A histidine on one of the target's helices sat in the middle of this binding site, with acidic residues to one side and a leucine-rich surface to the other. The target was a PIN-family toxin component of a toxin-antitoxin system from Chloroflexota, or possibly one domain of it.

Here was the target sequence: MADELKLVLDTQVFLRALINPKSAAGALFADWSHIFMLVTCDQIDAEILDVLQRPKIRAKFPQITDSLIEQTRKLLLLADRVVVNENDIDAICRDPKDDIFLACAKRSQANYLVSEDKDLLVLERHHTTRILNIIEMLTILRESNRAE

And here was the starting design, a 93-residue minibinder: MSEKEKKDEKQLKAIKKRAKKVLKKINELSEDKEESEESREKKIKKIGKLLKRLYIPFIWFMIHADEDMMDEIMEIELFFFEIYIKFMKAVDQ

The predicted pose of the binder on its target:
Amino acid sequence: MADELKLVLDTQVFLRALINPKSAAGALFADWSHIFMLVTCDQIDAEILDVLQRPKIRAKFPQITDSLIEQTRKLLLLADRVVVNENDIDAICRDPKDDIFLACAKRSQANYLVSEDKDLLVLERHHTTRILNIIEMLTILRESNRAE
Amino acid sequence: MSEKEKKDEKQLKAIKKRAKKVLKKINELSEDKEESEESREKKIKKIGKLLKRLYIPFIWFMIHADEDMMDEIMEIELFFFEIYIKFMKAVDQ
Repeated sequence: MADELKLVLDTQVFLRALINPKSAAGALFADWSHIFMLVTCDQIDAEILDVLQRPKIRAKFPQITDSLIEQTRKLLLLADRVVVNENDIDAICRDPKDDIFLACAKRSQANYLVSEDKDLLVLERHHTTRILNIIEMLTILRESNRAE
Repeated sequence: MSEKEKKDEKQLKAIKKRAKKVLKKINELSEDKEESEESREKKIKKIGKLLKRLYIPFIWFMIHADEDMMDEIMEIELFFFEIYIKFMKAVDQ
């Protein structure tokens, strides 16, 4: 069976891509979202949508309109979803809030977890999932599709 | 034409091309009368995943597109709707 390329993004990578589409994080979606499948879970979606709805954040980033939030909700509903229960969460990270990304990646057998958080990056791998930063992910995508 | 406009046009052209490929797979699903139920179910699941991978880049494009792209966006939305309807009809056969 041909395997799908599955990515879990930490919340900060996703939000950076959404808010600043010209950034390296934005390029991940703009250039490659047809190649990979985004994987998420309810806890990650809830965090993303919570941050986007904070008045202080919306005041700082006026591009976060009601329309952007609604379209983001639709995009997350279209992503591949795994159910993460309490017993799926290993207590690994110094910040327990980061354990959800590892659990989501493990549950989905994601190829990559993309993060700029050094506490996640230092792990290098969680089960079959490689943990890497945005530039490393872009490099892999470009190299894997060079012959096309 | 600005660099942003050139990128937007290239992205829309790529989205349309991918949509046509998905439509071709839906037509193939409708045409194969001798296929087993198991094989048919696998094709339906695969096409559903391809539709998700078609929609996500398009939603991302809509989030960040300029207002002067609205006519092109509406054209693609109508095309995606036609593809979806054709897929649902093929599934029901």

Every structure and outcome I describe was computed by a model, and none was tested at the bench.

The binder met the target mainly through its second helix. Lys49, Lys52 and Arg53 lay toward the acidic end of the site, while Ile56, Ile59, Trp60 and Ile63 covered the leucines. From the first helix, Arg18 reached over to that target histidine, His34. Each variant was built on the best design so far, which I'll call the working design, and compared with it. All mutations were in the binder.

We begin with R53E. Arg53 hydrogen-bonded to the backbone of target His34 and rested against Met37. The mutation was predicted to weaken binding. Glutamate made neither contact and placed its negative charge near the target's Glu4, so repulsion probably added to the loss. The starting design stayed in place.

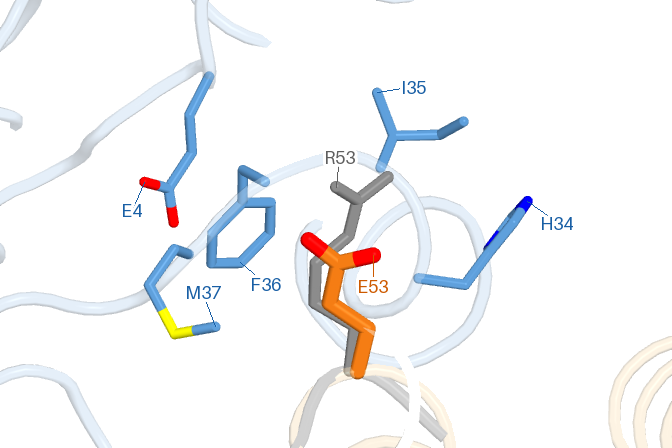
R53E is shown near target Glu4, His34 and Met37, with the old side chain gray, the new one orange and target residues blue. Throughout, dashed lines are the polar contacts of just the one model drawn; a bond that most other predictions lack is treated as absent in the text.

One helical turn away, K49S replaced a lysine that lay against target Glu4 and formed a salt bridge with it. Predicted affinity was higher, and this became the working design. Ser49 hydrogen-bonded to Glu4, while binder Arg53 gained a hydrogen bond to the backbone of target Ile35. Perhaps the small, neutral serine gave the neighbouring arginine more room to settle.

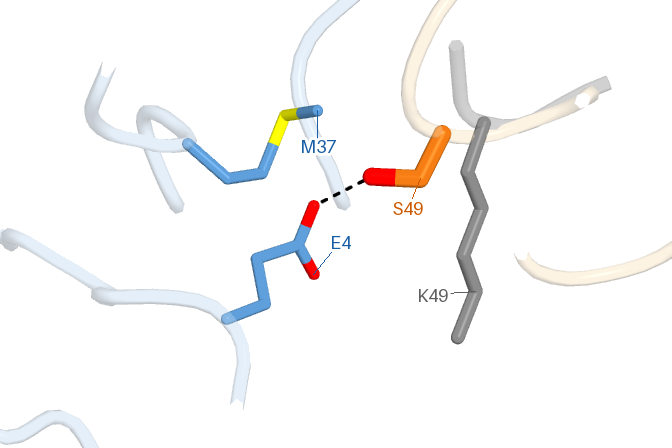
K49S is shown beside target Glu4 and Met37.

W60F/H64W changed two rings together. Trp60 sat among target Ala17, Leu18, Phe29 and Leu75, while His64 touched Pro21 and hydrogen-bonded to the Leu18 backbone. By the model, this variant was less likely to bind, and it was dropped. Phe60 kept the same partners, and Trp64 added target Gly26, Ala30 and a backbone hydrogen bond to Ala17. However, binder Ile56 lost target Leu75, and binder Ile63 lost Leu18. The new rings may have shifted the helix, though neither can be blamed individually.

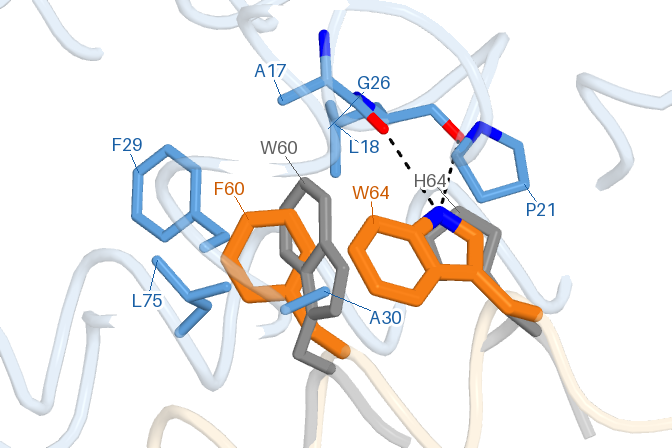
W60F/H64W appears among target Ala17, Leu18, Pro21, Phe29 and Leu75.

Now consider R53P. In the working design, Arg53 formed a salt bridge with target Glu4, bonded to the backbones of His34 and Ile35, and lay against His34, Phe36 and Met37. Proline was predicted to be strongly deleterious. Only the Met37 contact survived, and binder Ser49 lost its bond to Glu4. Proline cannot donate hydrogen bonds, even from its backbone, so it may have distorted the helix as well.

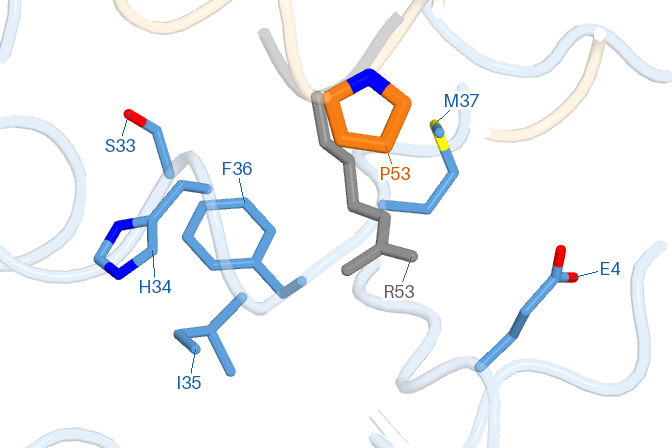
R53P is shown with target Glu4 and the stretch from Ser33 to Met37.

I63V removed one carbon from an isoleucine that nestled against target Leu18, Leu68 and Gln71. Predicted affinity was much lower. Valine still met Leu68 and Gln71 but no longer reached Leu18. Looser hydrophobic packing may have contributed, although that small change in contacts hardly explains so large an effect.

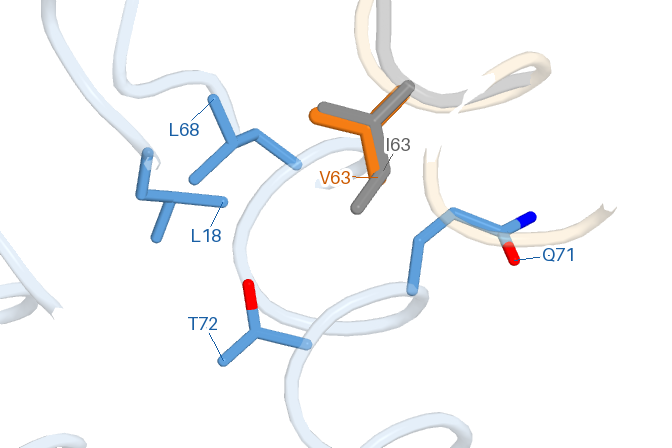
I63V faces target Leu18, Leu68, Gln71 and Thr72.

Over on the first helix, R18K exchanged one positive side chain for another where Arg18 leaned on target His34. This was predicted to weaken binding greatly. Lysine found no lasting contact, and binder Arg53 lost its hold on target Ile35 and Phe36. Charge alone was apparently insufficient. Arginine's flat guanidinium group can lie against a histidine ring in a way that lysine's amine cannot.

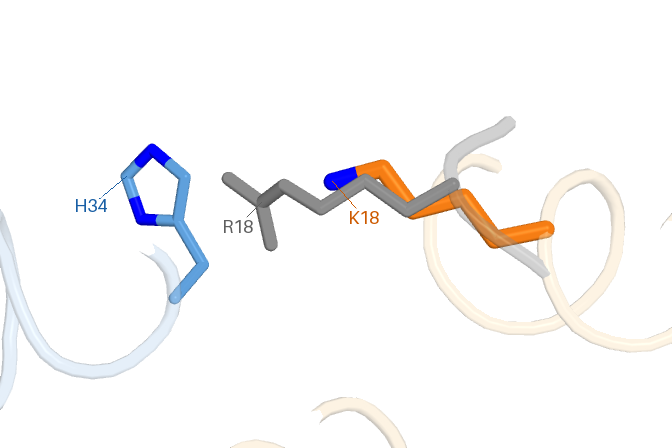
R18K is shown next to target His34.

R18H put a ring in place of that same arginine beside target His34. The mutation was predicted to be harmful, though less so than lysine. His18 still touched His34, and the contacts of binder Arg53 were preserved. A flat side chain seemed to do part of the job, perhaps falling short in reach or charge.

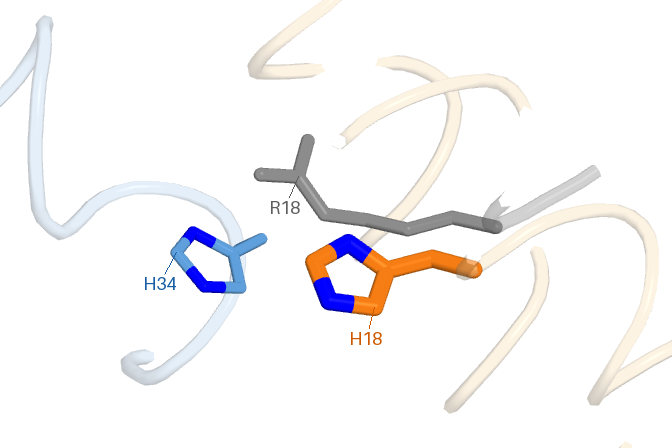
R18H sits opposite target His34.

Back on the second helix, I56S changed a residue tucked against target Leu75 and Leu78. The model made this variant less likely to bind. Serine only grazed those leucines and Ser33, although binder Ile59 picked up Leu78. A small polar group was probably a poor cover for this greasy surface.

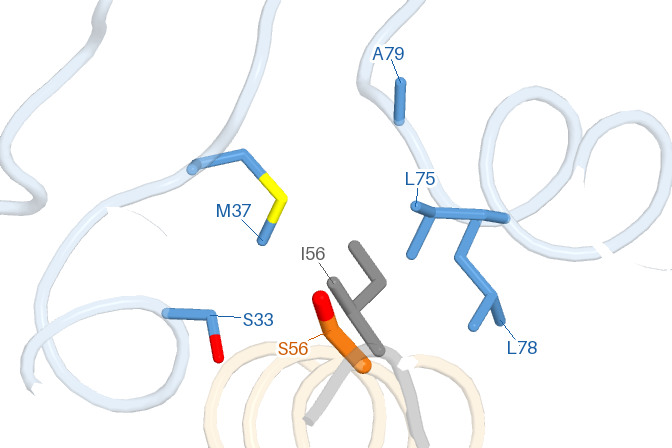
I56S appears with target Ser33, Leu75 and Leu78.

With R18G, the side chain that lay on target His34 was removed altogether. Predicted affinity was far lower. Glycine had no stable contact with the target, and binder Arg53 again let go of Ile35 and Phe36. Seeing this with both glycine and lysine suggested that contact at position 18 helped keep Arg53 seated.

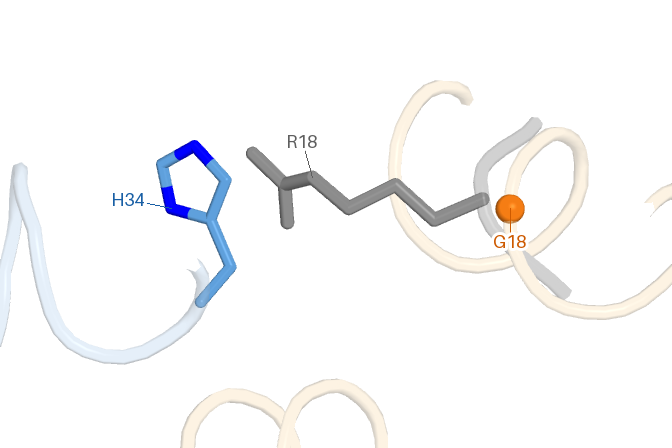
R18G is shown alongside target His34.

R18I/R53Y replaced both arginines, the one resting on target His34 and the one spanning Glu4 and the segment from His34 to Met37. Together, the mutations were predicted to be very harmful. Ile18 still touched His34 and Tyr53 lay along the segment, but the salt bridge and backbone hydrogen bonds were gone. Packing seemed unable to replace those polar interactions, though this variant did not separate the two mutations.

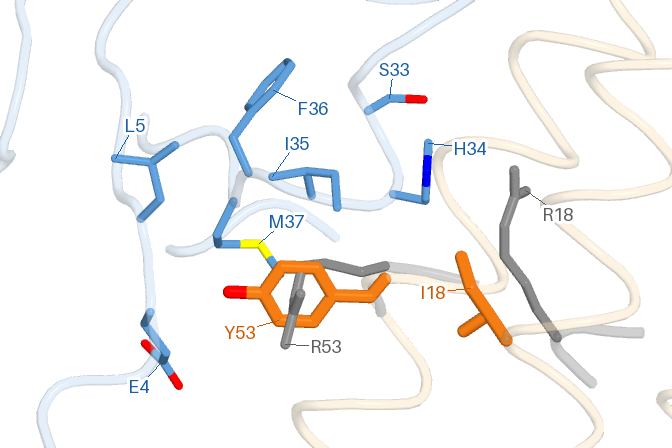
R18I/R53Y is shown near target Glu4, His34, Ile35, Phe36 and Met37.

Another pair, R18K/I63M, altered the arginine at target His34 and the isoleucine at Leu18, Leu68 and Gln71. This variant was far less likely to bind, by the model. The binder could not be placed reliably, leaving no new contacts to interpret. Since R18K alone had carried a large predicted penalty, the result said little about methionine.

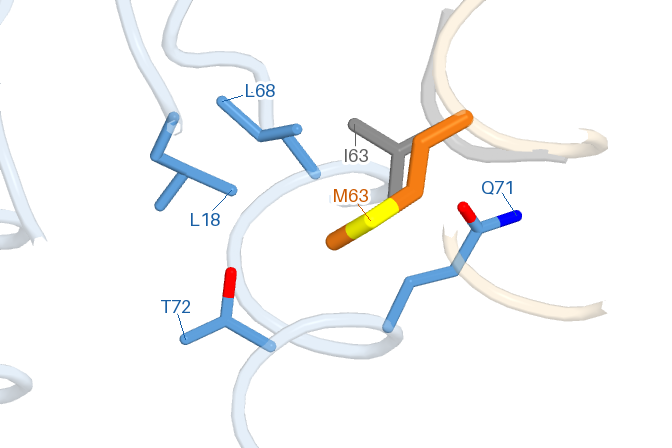
The I63M mutation is shown with target Leu18, Leu68, Gln71 and Thr72.

S49E revisited the serine that hydrogen-bonded to target Glu4. It was predicted to be deleterious. Glu49 brought a negative charge close to Glu4, and binder Arg53 lost its backbone bonds to target His34 and Ile35 along with its Phe36 contact. As at position 53, repulsion was a likely cause. The working design still carried only K49S.

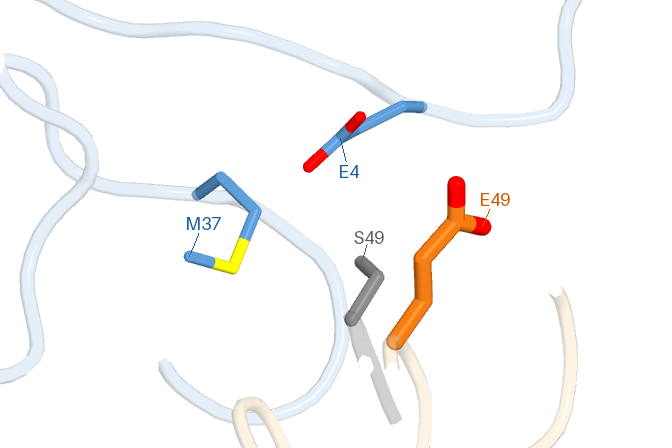
S49E appears beside target Glu4 and Met37.

Y55A trimmed a tyrosine that rested on target Leu78. The mutation was predicted to be neutral and was not kept. Alanine scarcely reached Leu78, but binder Ile59 came into contact with it, which may have made up for the missing ring.

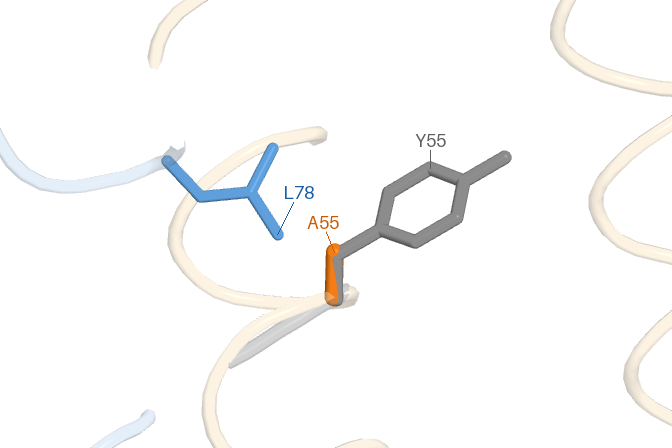
Y55A is shown against target Leu78.

K52R changed a lysine that touched target Met37 and formed a salt bridge with Asp80. Predicted affinity was about the same, so the working design stood. Arginine kept both interactions, added contact with Leu78 and hydrogen-bonded to its backbone. Notice that extra contacts did not automatically bring a predicted gain.

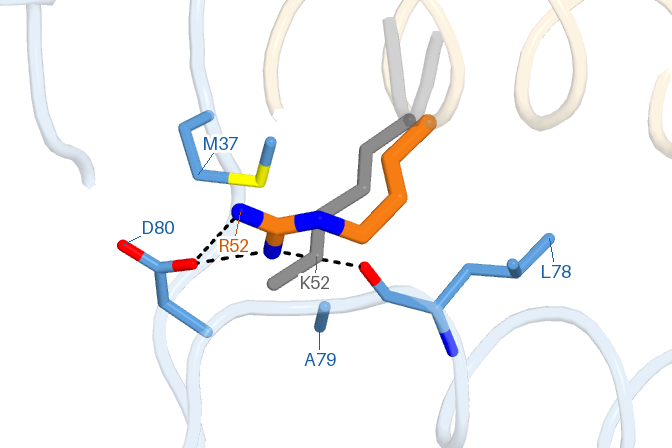
K52R lies near target Met37, Leu78, Ala79 and Asp80.

K52R/P57W combined that same swap, at target Met37 and Asp80, with replacement of a proline lying against Ser33 and His34. The pair was predicted to strengthen binding, and both mutations joined the working design. Arg52 behaved much as before, with a further bond to the backbone of target Ala79. Trp57 kept the proline's partners and hydrogen-bonded to the backbone of target Ala30, as binder Gln11 now did too. Because K52R alone had been neutral, the gain probably came from P57W, alone or in cooperation with it. Tryptophan offered a broad ring and a hydrogen-bond donor, and removing proline may have steadied the helix.

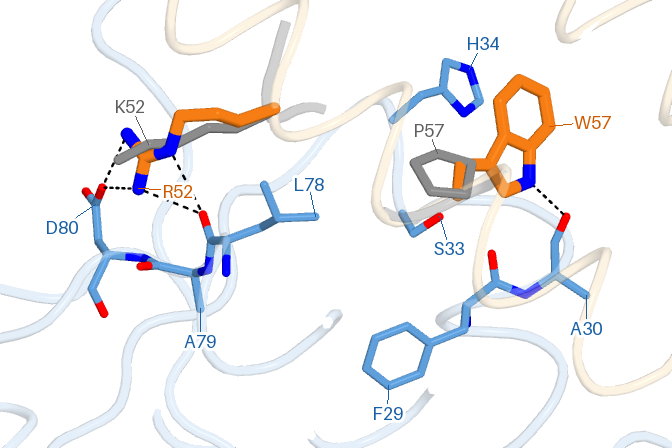
K52R/P57W is shown with target Ala30, Ser33, His34, Leu78, Ala79 and Asp80.

W60Y changed the tryptophan seated among target Ala17, Leu18, Phe29 and Leu75. It was predicted to be beneficial and was carried forward. Tyr60 lay against Ala17, Phe29 and Ala30 and hydrogen-bonded to the Ala17 backbone. It gave up both leucines, and binder Ile63 also lost Leu18, so that contact was evidently dispensable here. Tyrosine's hydroxyl may have anchored the ring. Phenylalanine lacks that group, but it had been tried only alongside H64W, so the comparison was not clean.

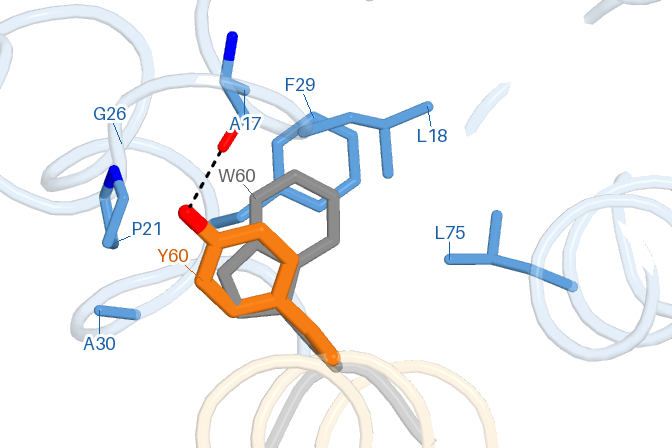
W60Y appears among target Ala17, Leu18, Phe29, Ala30 and Leu75.

That made K49S/K52R/P57W/W60Y the best design overall. By the model, it was far more likely to bind than the starting design, and its interface was predicted with confidence.

Its sequence was: MSEKEKKDEKQLKAIKKRAKKVLKKINELSEDKEESEESREKKIKKIGSLLRRLYIWFIYFMIHADEDMMDEIMEIELFFFEIYIKFMKAVDQ

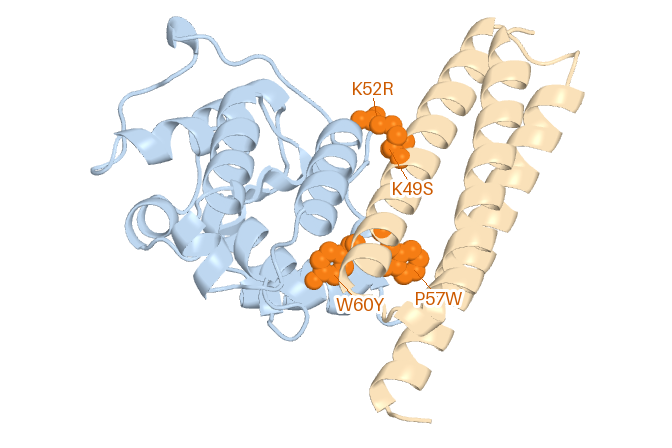
The whole final complex shows the target in pale blue and the binder in pale orange, with side chains that differ from the start as orange spheres.

So what did this target want from a binder? Around its His34, the predictions favored arginines at binder positions 18 and 53, one meeting the histidine and the other linking its backbone to Glu4. They favored a small, neutral hydrogen-bonding residue, serine, at position 49, and a positive side chain at 52 facing target Asp80.

Across the target's leucines, they favored isoleucine at binder positions 56 and 63. Ile59 shared that surface but was never varied, and the ring at 55 appeared optional. At 57 and 60, the preference was for aromatic residues able to hydrogen-bond to the target's backbone: tryptophan toward Ala30 and tyrosine toward Ala17.

The things to avoid, by these predictions, were negative charge near target Glu4, proline at binder position 53, smaller side chains at 56 and 63, and trading away Arg18, even for a lysine of the same charge.